Student: The target is the putative type IV secretion lipoprotein VirB7 from Saprospirales: MKKNILFLSIAALLAACQPREQAAQQQIREEIAALEKQIIEAEDAGKKPDAAVELVEKTLQYAKQYPQDTLTPNLLFKAADVARGAKEYGKAIQLWGQVWRKYETHPQAPMALFLQGFTFDSDLRKASMAKKYYSQFLQKYPNDPLADQVKQLLSVVDENPEDLVKKFETE

The starting nanobody is: EVQLVESGGGLVQPGGSLRLSCVGSGRITLLYDRGWYRQAPGQEPEFLARISVSGSTYYADSVKGRFTISRDLAKSTVYLQMDYLKPEDTAVYYCNAENGRRGLDAWGQGTQVTVSS

Computed backbone of the complex, before any changes:
């Protein structure tokens, strides 16, 4: 019986493949990190729009290939922040949605859900959508350190009447 | 209105470390980017570090690698860890809370840091 020869052949093939696979995965992470550095050094993702688009695309690729990697939710979270900084608000909201829906227990998942609501509130000025996400935060993460502040935001999200008052004052 | 109180300043030898704290109170502080600046007598304020609402951090080149900004959201507190301090780091250190989209800007009263042998 040549079972020992077969096991040695299988072990050798597995050992040769793992370093290549780990190197390819690490190369994508390093490319993402290099793009992050360019954006941070510019202090404004809007000043590096091509780098922001590329970072989001590479991060989505990484998340598809390595959904079980412990770094994946953090990379998605950072890509959403880059997208928001580049004023790609719809993309930012979608990326943060992946973080808390696919990685519910990740430490940044509550912040991702909050930032969806905050983006509707502050950037898009859509109070009804902001209320929906803030309410969902309180239902999903009632014991999160942010919960008391989100309750305060929810209670005042309709009390930003400046846009409505400006309409009335100009008539 | 957000009110900010710095603490943790003092006298330290070159190469030493200090940790500054900035406690925020008043209105909802989660809506603000938080930052640290310093000012020596007769100089313009110098930006040091900022932590955004999302938690992204930014540093001035002069302190990158030596200073670390962090926060405790539950306590509305922001920290500045300062390592490998030099005599050139001697200044009054101020924290701020800023939301440019809402035109809000608040500053603490400052804490003295002195780096001397």
């Amino acid at each position: 019986m040549k079972k020992n020869i077969l096991f040695l052949s299988i072990a050798a093939l597995l050992a040769a493949c793992q370093p290549r696979e780990q190197a390819a995965q690490q190369q994508i992470r390093e490319e993402i990190a290099a793009l992050e550095k360019q954006i941070i050094e510019a202090e404004d993702a809007g000043k590096k729009p091509d780098a922001a688009v590329e970072l989001v695309e590479k991060t989505l690729q990484y998340a598809k290939q390595y959904p079980q990697d412990t770094l994946t939710p953090n990379l998605l979270f950072k890509a959403a922040d880059v997208a928001r900084g580049a004023k790609e608000y719809g993309k930012a909201i979608q990326l943060w949605g992946q973080v808390w829906r696919k990685y519910e227990t990740h430490p940044q998942a509550p912040m991702a859900l909050f930032l969806q609501g905050f983006t509707f509130d502050s950037d898009l000025r859509k109070a009804s959508m902001a209320k929906k996400y803030y309410s969902q935060f309180l239902q999903k993460y009632p014991n999160d350190p942010l919960a008391d502040q989100v309750k305060q935001l929810l209670s005042v999200v309709d009390e930003n009447p400046e846009d409505l008052v400006k309409k009335f004052e100009t008539e | 209105e957000v009110q900010l109180v710095e603490s943790g300043g003092g006298l330290v030898q070159p190469g030493g470390s200090l940790r500054l704290s900035c406690v925020g109170s008043g209105r909802i502080t989660l809506l603000y980017d938080r930052g640290w600046y310093r000012q020596a007598p007769g100089q313009e304020p110098e930006f040091l570090a900022r932590i955004s609402v999302s938690g992204s951090t930014y540093y001035a080149d002069s302190v990158k690698g030596r200073f670390t900004i962090s926060r405790d959201l539950a306590k509305s507190t922001v920290y500045l860890q300062m390592d490998y301090l030099k005599p050139e780091d001697t200044a009054v250190y101020y924290c701020n809370a800023e939301n440019g989209r809402r035109g809000l800007d608040a500053w603490g009263q400052g804490t003295q840091v002195t780096v001397s042998s």

How does it sit?

Tutor: It lies against a mostly helical surface. Numbering each chain sequentially, its CDR1 residues Ile28, Leu30 and Leu31 cover a patch including target Phe114, Phe118, Leu146 and Leu153. In CDR2, Ser54 and Ser56 hydrogen-bond to target Asp81, and in CDR3, Arg102 forms a salt bridge with target Asp121. All structures and outcomes here are computed rather than measured.

Student: Rate Ser54→Ile as positive, negative or null for affinity.

Tutor: Strongly negative, by prediction. Isoleucine lacks the hydroxyl that bonds to target Asp81 and adds branched bulk beside target Leu115. The nanobody can no longer be placed reliably.

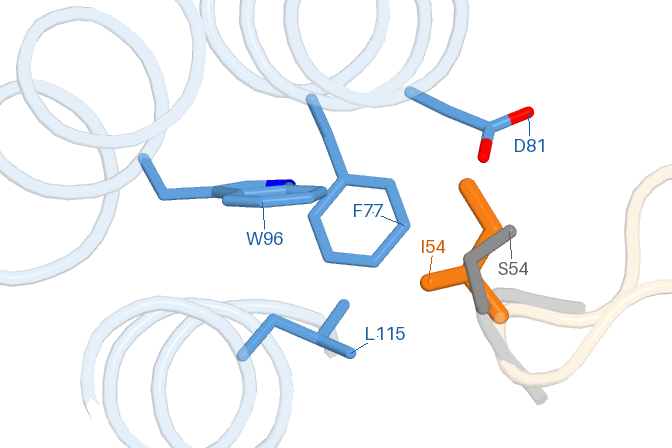
Ser54→Ile near target Asp81 and Leu115, with the old side chain gray, the new one orange and target residues blue. Here and below, any dashes link polar atoms that lie close in one sampled model; the text goes by what most predictions agree on, which may be fewer bonds.

Student: Say whether Ile28→Met raises binding.

Tutor: It doesn't; predicted binding is flat. Methionine trades contact with target Gln152 and Leu153 for Phe168, apparently an even exchange. The parent sequence, meaning the best design so far, stays unchanged.

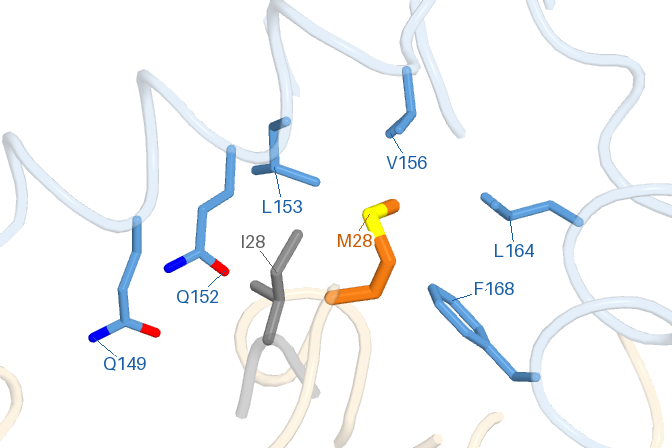
Ile28→Met with target Gln152, Leu153 and Phe168.

Student: Is this binder improved by Ser54→Leu?

Tutor: It appears not; modelled binding worsens greatly. Leucine branches differently from isoleucine but likewise cannot hydrogen-bond to target Asp81, and the binding arrangement is again uncertain.

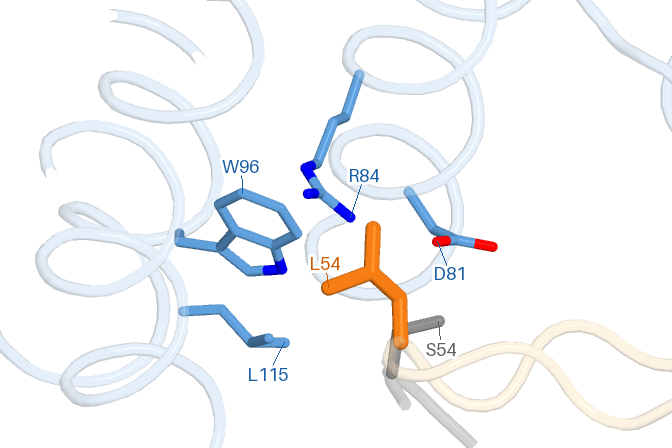
Ser54→Leu with target Asp81, Arg84 and Leu115.

Student: Can you tell me whether Ser54→Arg improves or worsens binding?

Tutor: It is predicted to worsen it severely. Arginine could in principle pair with target Asp81, yet no dependable complex emerges. The space serine occupies may simply be too small.

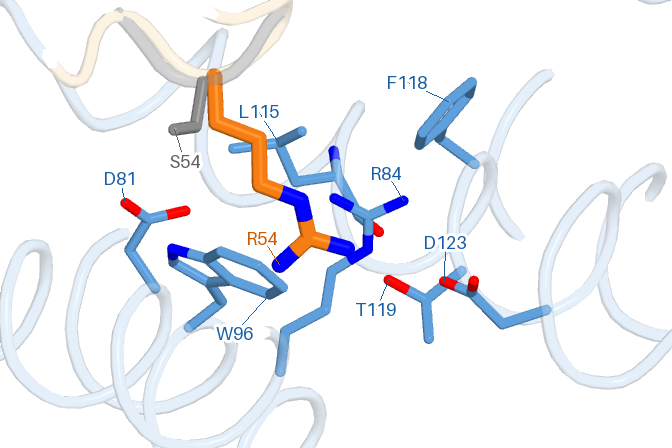
Ser54→Arg laid onto the earlier pose, near target Asp81, Arg84 and Trp96.

Student: What are Val53→Ile and Ser54→Asn together likely to do?

Tutor: Likely diminish predicted binding sharply. Valine only brushes the hydrophobic patch around target Phe114, while serine bonds to target Asp81. Enlarging both leaves the placement unresolved, and this candidate cannot separate their effects.

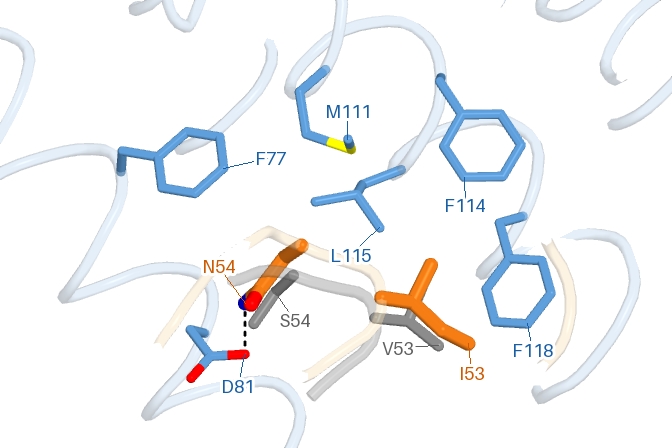
Val53→Ile and Ser54→Asn with target Asp81, Phe114 and Leu115.

Student: Is it true that Arg101→Ser would leave binding unaffected?

Tutor: No, predicted binding rises greatly. This CDR3 arginine only grazes target Asp123, whereas serine hydrogen-bonds to it and, through its backbone, to target Arg125. Binder Asn99 also gains a hydrogen bond to target Ser122. A small, uncharged residue probably lets the loop settle closer. Ser101 joins the parent sequence.

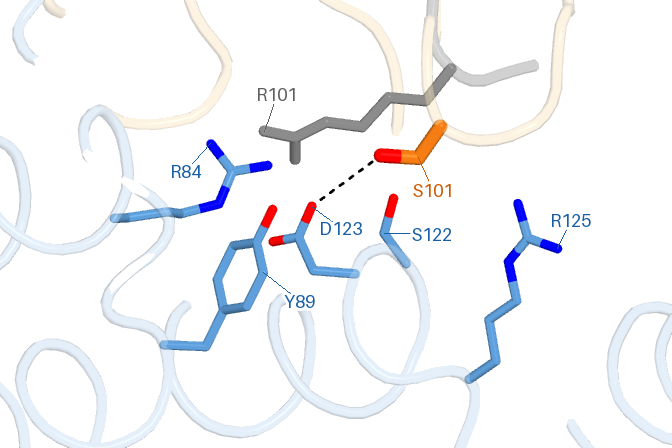
Arg101→Ser with target Ser122, Asp123 and Arg125.

Student: Rate Ile28→Leu with Ser101→Tyr as positive, negative or null.

Tutor: Negative for predicted affinity. Tyrosine lies against target Phe118, Asp121, Leu153 and Leu164, but serine's hydrogen bonds disappear, as does the one from binder Asn99. Leucine keeps target Leu153 and exchanges Gln152 for Phe168. The new contacts seem not to repay the losses, though neither substitution is isolated.

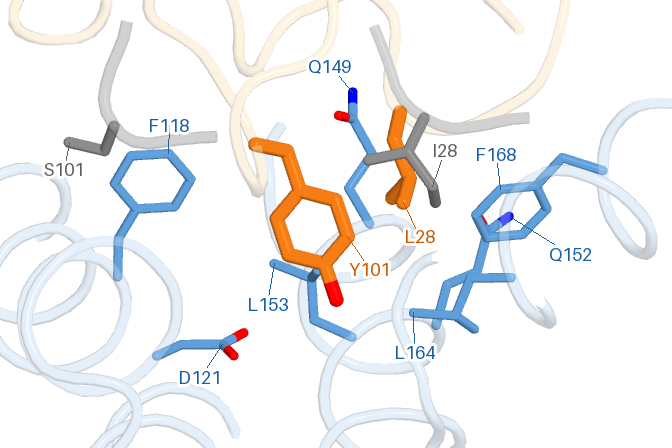
Ile28→Leu and Ser101→Tyr near target Phe118, Leu153 and Phe168, with the old binder laid onto the new pose.

Student: Say whether Asn99→Gln raises binding.

Tutor: It doesn't; it lowers computed binding. Glutamine keeps the amide but loses the hydrogen bond to target Ser122, merely skimming it and Phe118. The extra methylene presumably puts the amide out of register.

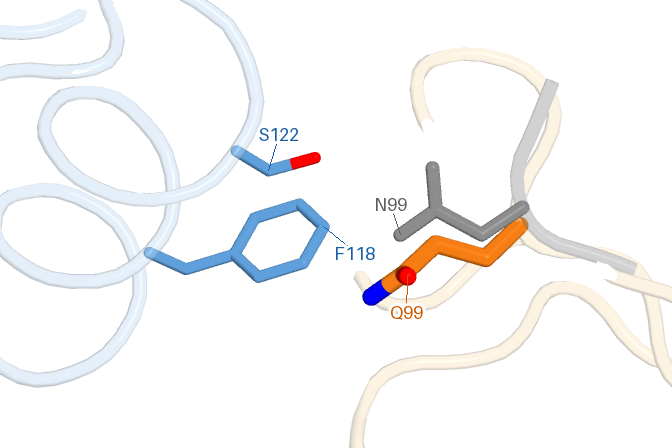
Asn99→Gln with target Phe118 and Ser122.

Student: Is the binder improved by Leu30→Ser with Arg102→Lys?

Tutor: It appears not; predicted binding falls steeply. Serine gives up leucine's packing against target Phe114 and Leu146 and hardly reaches Gln149. Lysine, though still positive, loses the salt bridge to target Asp121, and the nanobody shifts. Either substitution, or both, could be responsible.

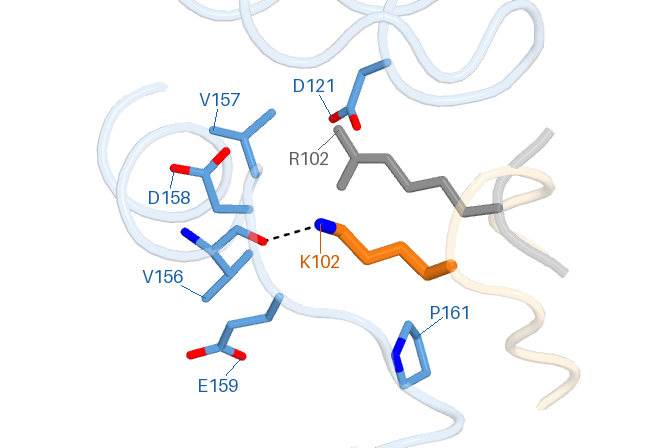
Arg102→Lys near target Asp121 and Pro161, with the old binder laid onto the new pose.

Student: Can you tell me whether Leu30→Tyr improves or worsens binding?

Tutor: Worsens it, in the prediction. Tyrosine keeps leucine's contacts with target Phe114, Leu146 and Gln149, adding Leu153 and a hydrogen bond to the Gln149 backbone. These contacts don't explain the decline.

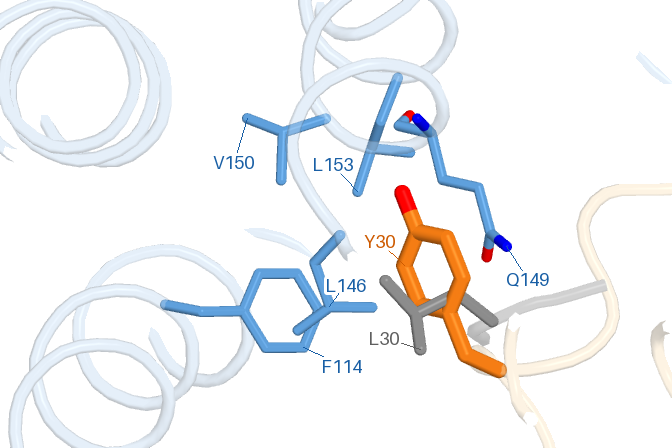
Leu30→Tyr with target Phe114, Leu146, Gln149 and Leu153.

Student: What's Leu31→Met likely to do?

Tutor: Likely enhance modelled binding. Methionine retains contact with target Phe118 and Leu153 and also reaches Ser122, so its longer, flexible chain may follow this surface better. Meanwhile binder Arg102 moves from target Pro161 to Arg125, despite the like charges. Met31 enters the parent sequence.

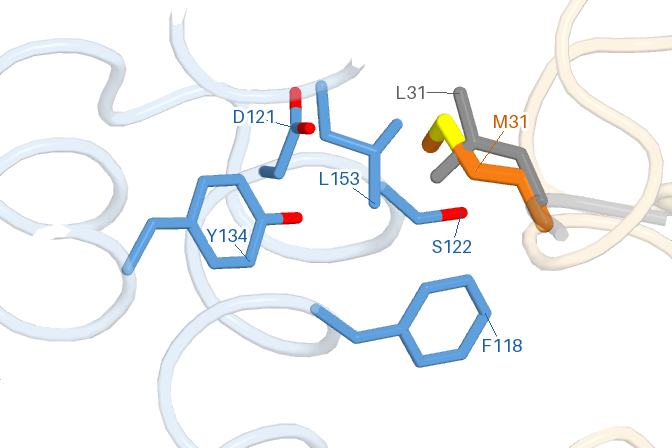
Leu31→Met with target Phe118, Ser122 and Leu153.

Student: Is it true that Ile28→Thr with Gly100→Arg would leave binding unaffected?

Tutor: No, binding is expected to rise. Threonine keeps target Leu153 but releases Gln152, and binder Met31 gains contact with target Asp121. Neither glycine nor arginine at CDR3 position 100 touches the target steadily. The source of the gain is unclear, and both substitutions are carried forward.

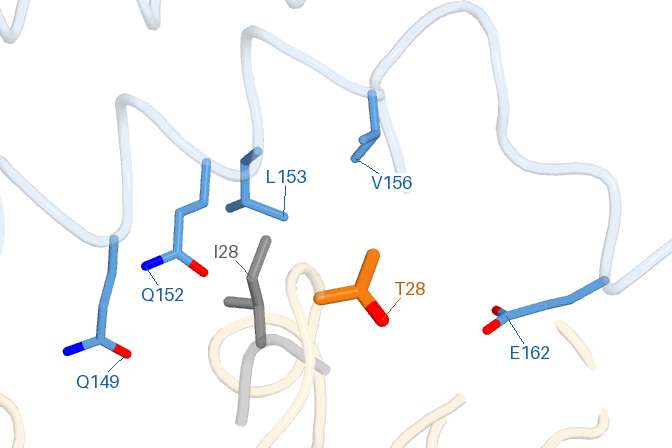
Ile28→Thr with target Gln152, Leu153 and Val156.

Student: Rate Ser54→Asn alone as positive, negative or null.

Tutor: Strongly negative for computed affinity. Like serine, asparagine bonds to target Asp81 and touches Phe77 and Leu115. However, binder Ser56 loses its own bond to Asp81, and binder Tyr58 leaves target Glu43. Even modest polar bulk seems to displace the neighbors.

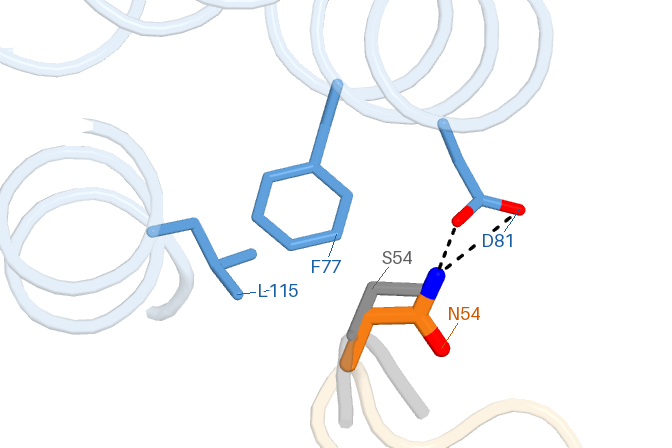
Ser54→Asn with target Phe77, Asp81 and Leu115.

Student: Say whether Ser52→Leu raises binding.

Tutor: It doesn't; predicted binding is about level. Either residue at this CDR2 position only grazes target Asp81. Contacts appear elsewhere, including a salt bridge from binder Arg100 to target Asp44, without evident benefit. The parent sequence keeps serine.

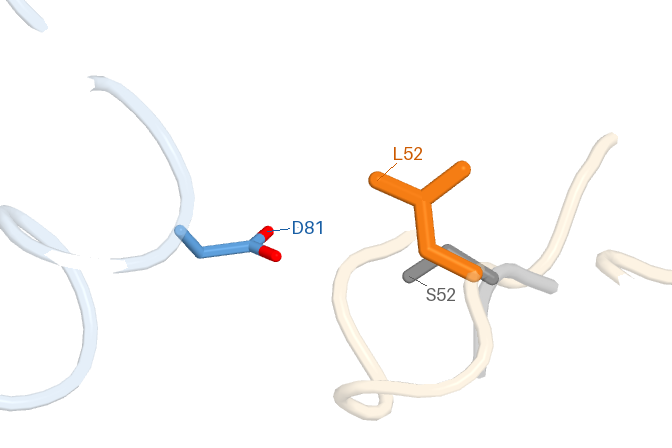
Ser52→Leu with target Asp81.

Student: Is the binder improved by Ser101→Phe?

Tutor: It appears not; modelled binding is far worse. The ring cannot replace serine's hydrogen bond to target Asp123 and makes only glancing contacts. Binder Met31 also loses target Asp121 and Ser122. Together with the arginine and tyrosine results, this suggests position 101 needs something small and polar.

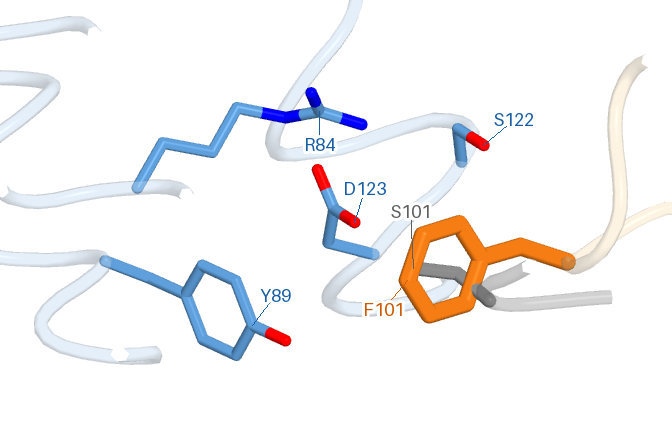
Ser101→Phe with target Arg84, Ser122 and Asp123.

Student: Can you tell me whether Leu104→Arg improves or worsens binding?

Tutor: It is predicted to worsen it greatly. This CDR3 leucine rests against target Glu162, whereas arginine finds no stable contact. A nearby opposite charge does not guarantee a salt bridge, and the lost packing may be the cost.

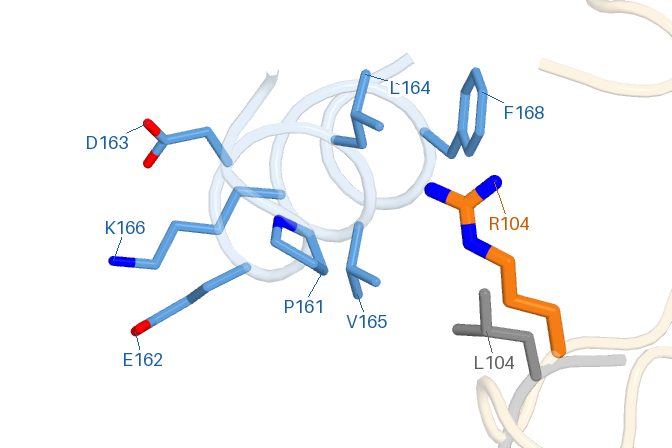
Leu104→Arg with target Pro161, Glu162 and Asp163.

Student: Which candidate is best overall?

Tutor: The one carrying Ile28→Thr, Leu31→Met, Gly100→Arg and Arg101→Ser. Its interface is confidently modelled, and its predicted binding is far better than the starting design's.

Its sequence is: EVQLVESGGGLVQPGGSLRLSCVGSGRTTLMYDRGWYRQAPGQEPEFLARISVSGSTYYADSVKGRFTISRDLAKSTVYLQMDYLKPEDTAVYYCNAENRSRGLDAWGQGTQVTVSS

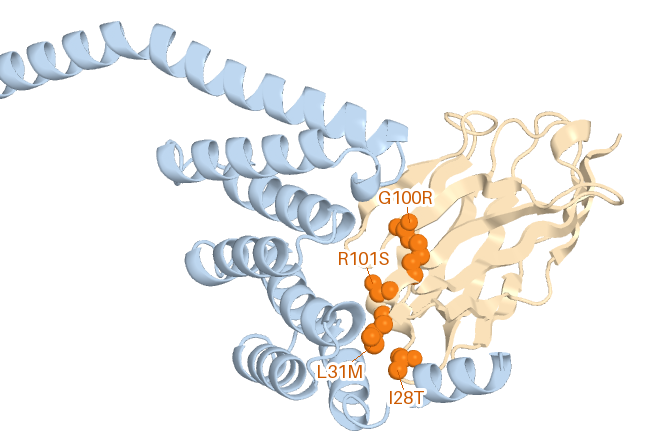
The final complex, with the target pale blue, the binder pale orange and side chains that differ from the start as orange spheres.

Student: So what does this target want from a binder?

Tutor: The predictions favor short hydrogen-bonding side chains at its polar sites: binder Ser54 and Ser56 at target Asp81, binder Ser101 at target Asp123, and binder Asn99 at target Ser122. Over target Phe114, Phe118, Leu146 and Leu153, they favor nonaromatic hydrophobic residues, with leucine at binder position 30 and methionine at 31. They also support keeping binder Leu104 against target Glu162 and, less certainly, binder Arg102 paired with target Asp121.

Binder positions 28 and 52 look more tolerant. The changes to avoid are anything larger than serine at 54, bulk at 101, a longer amide at 99, tyrosine at 30 and arginine at 104.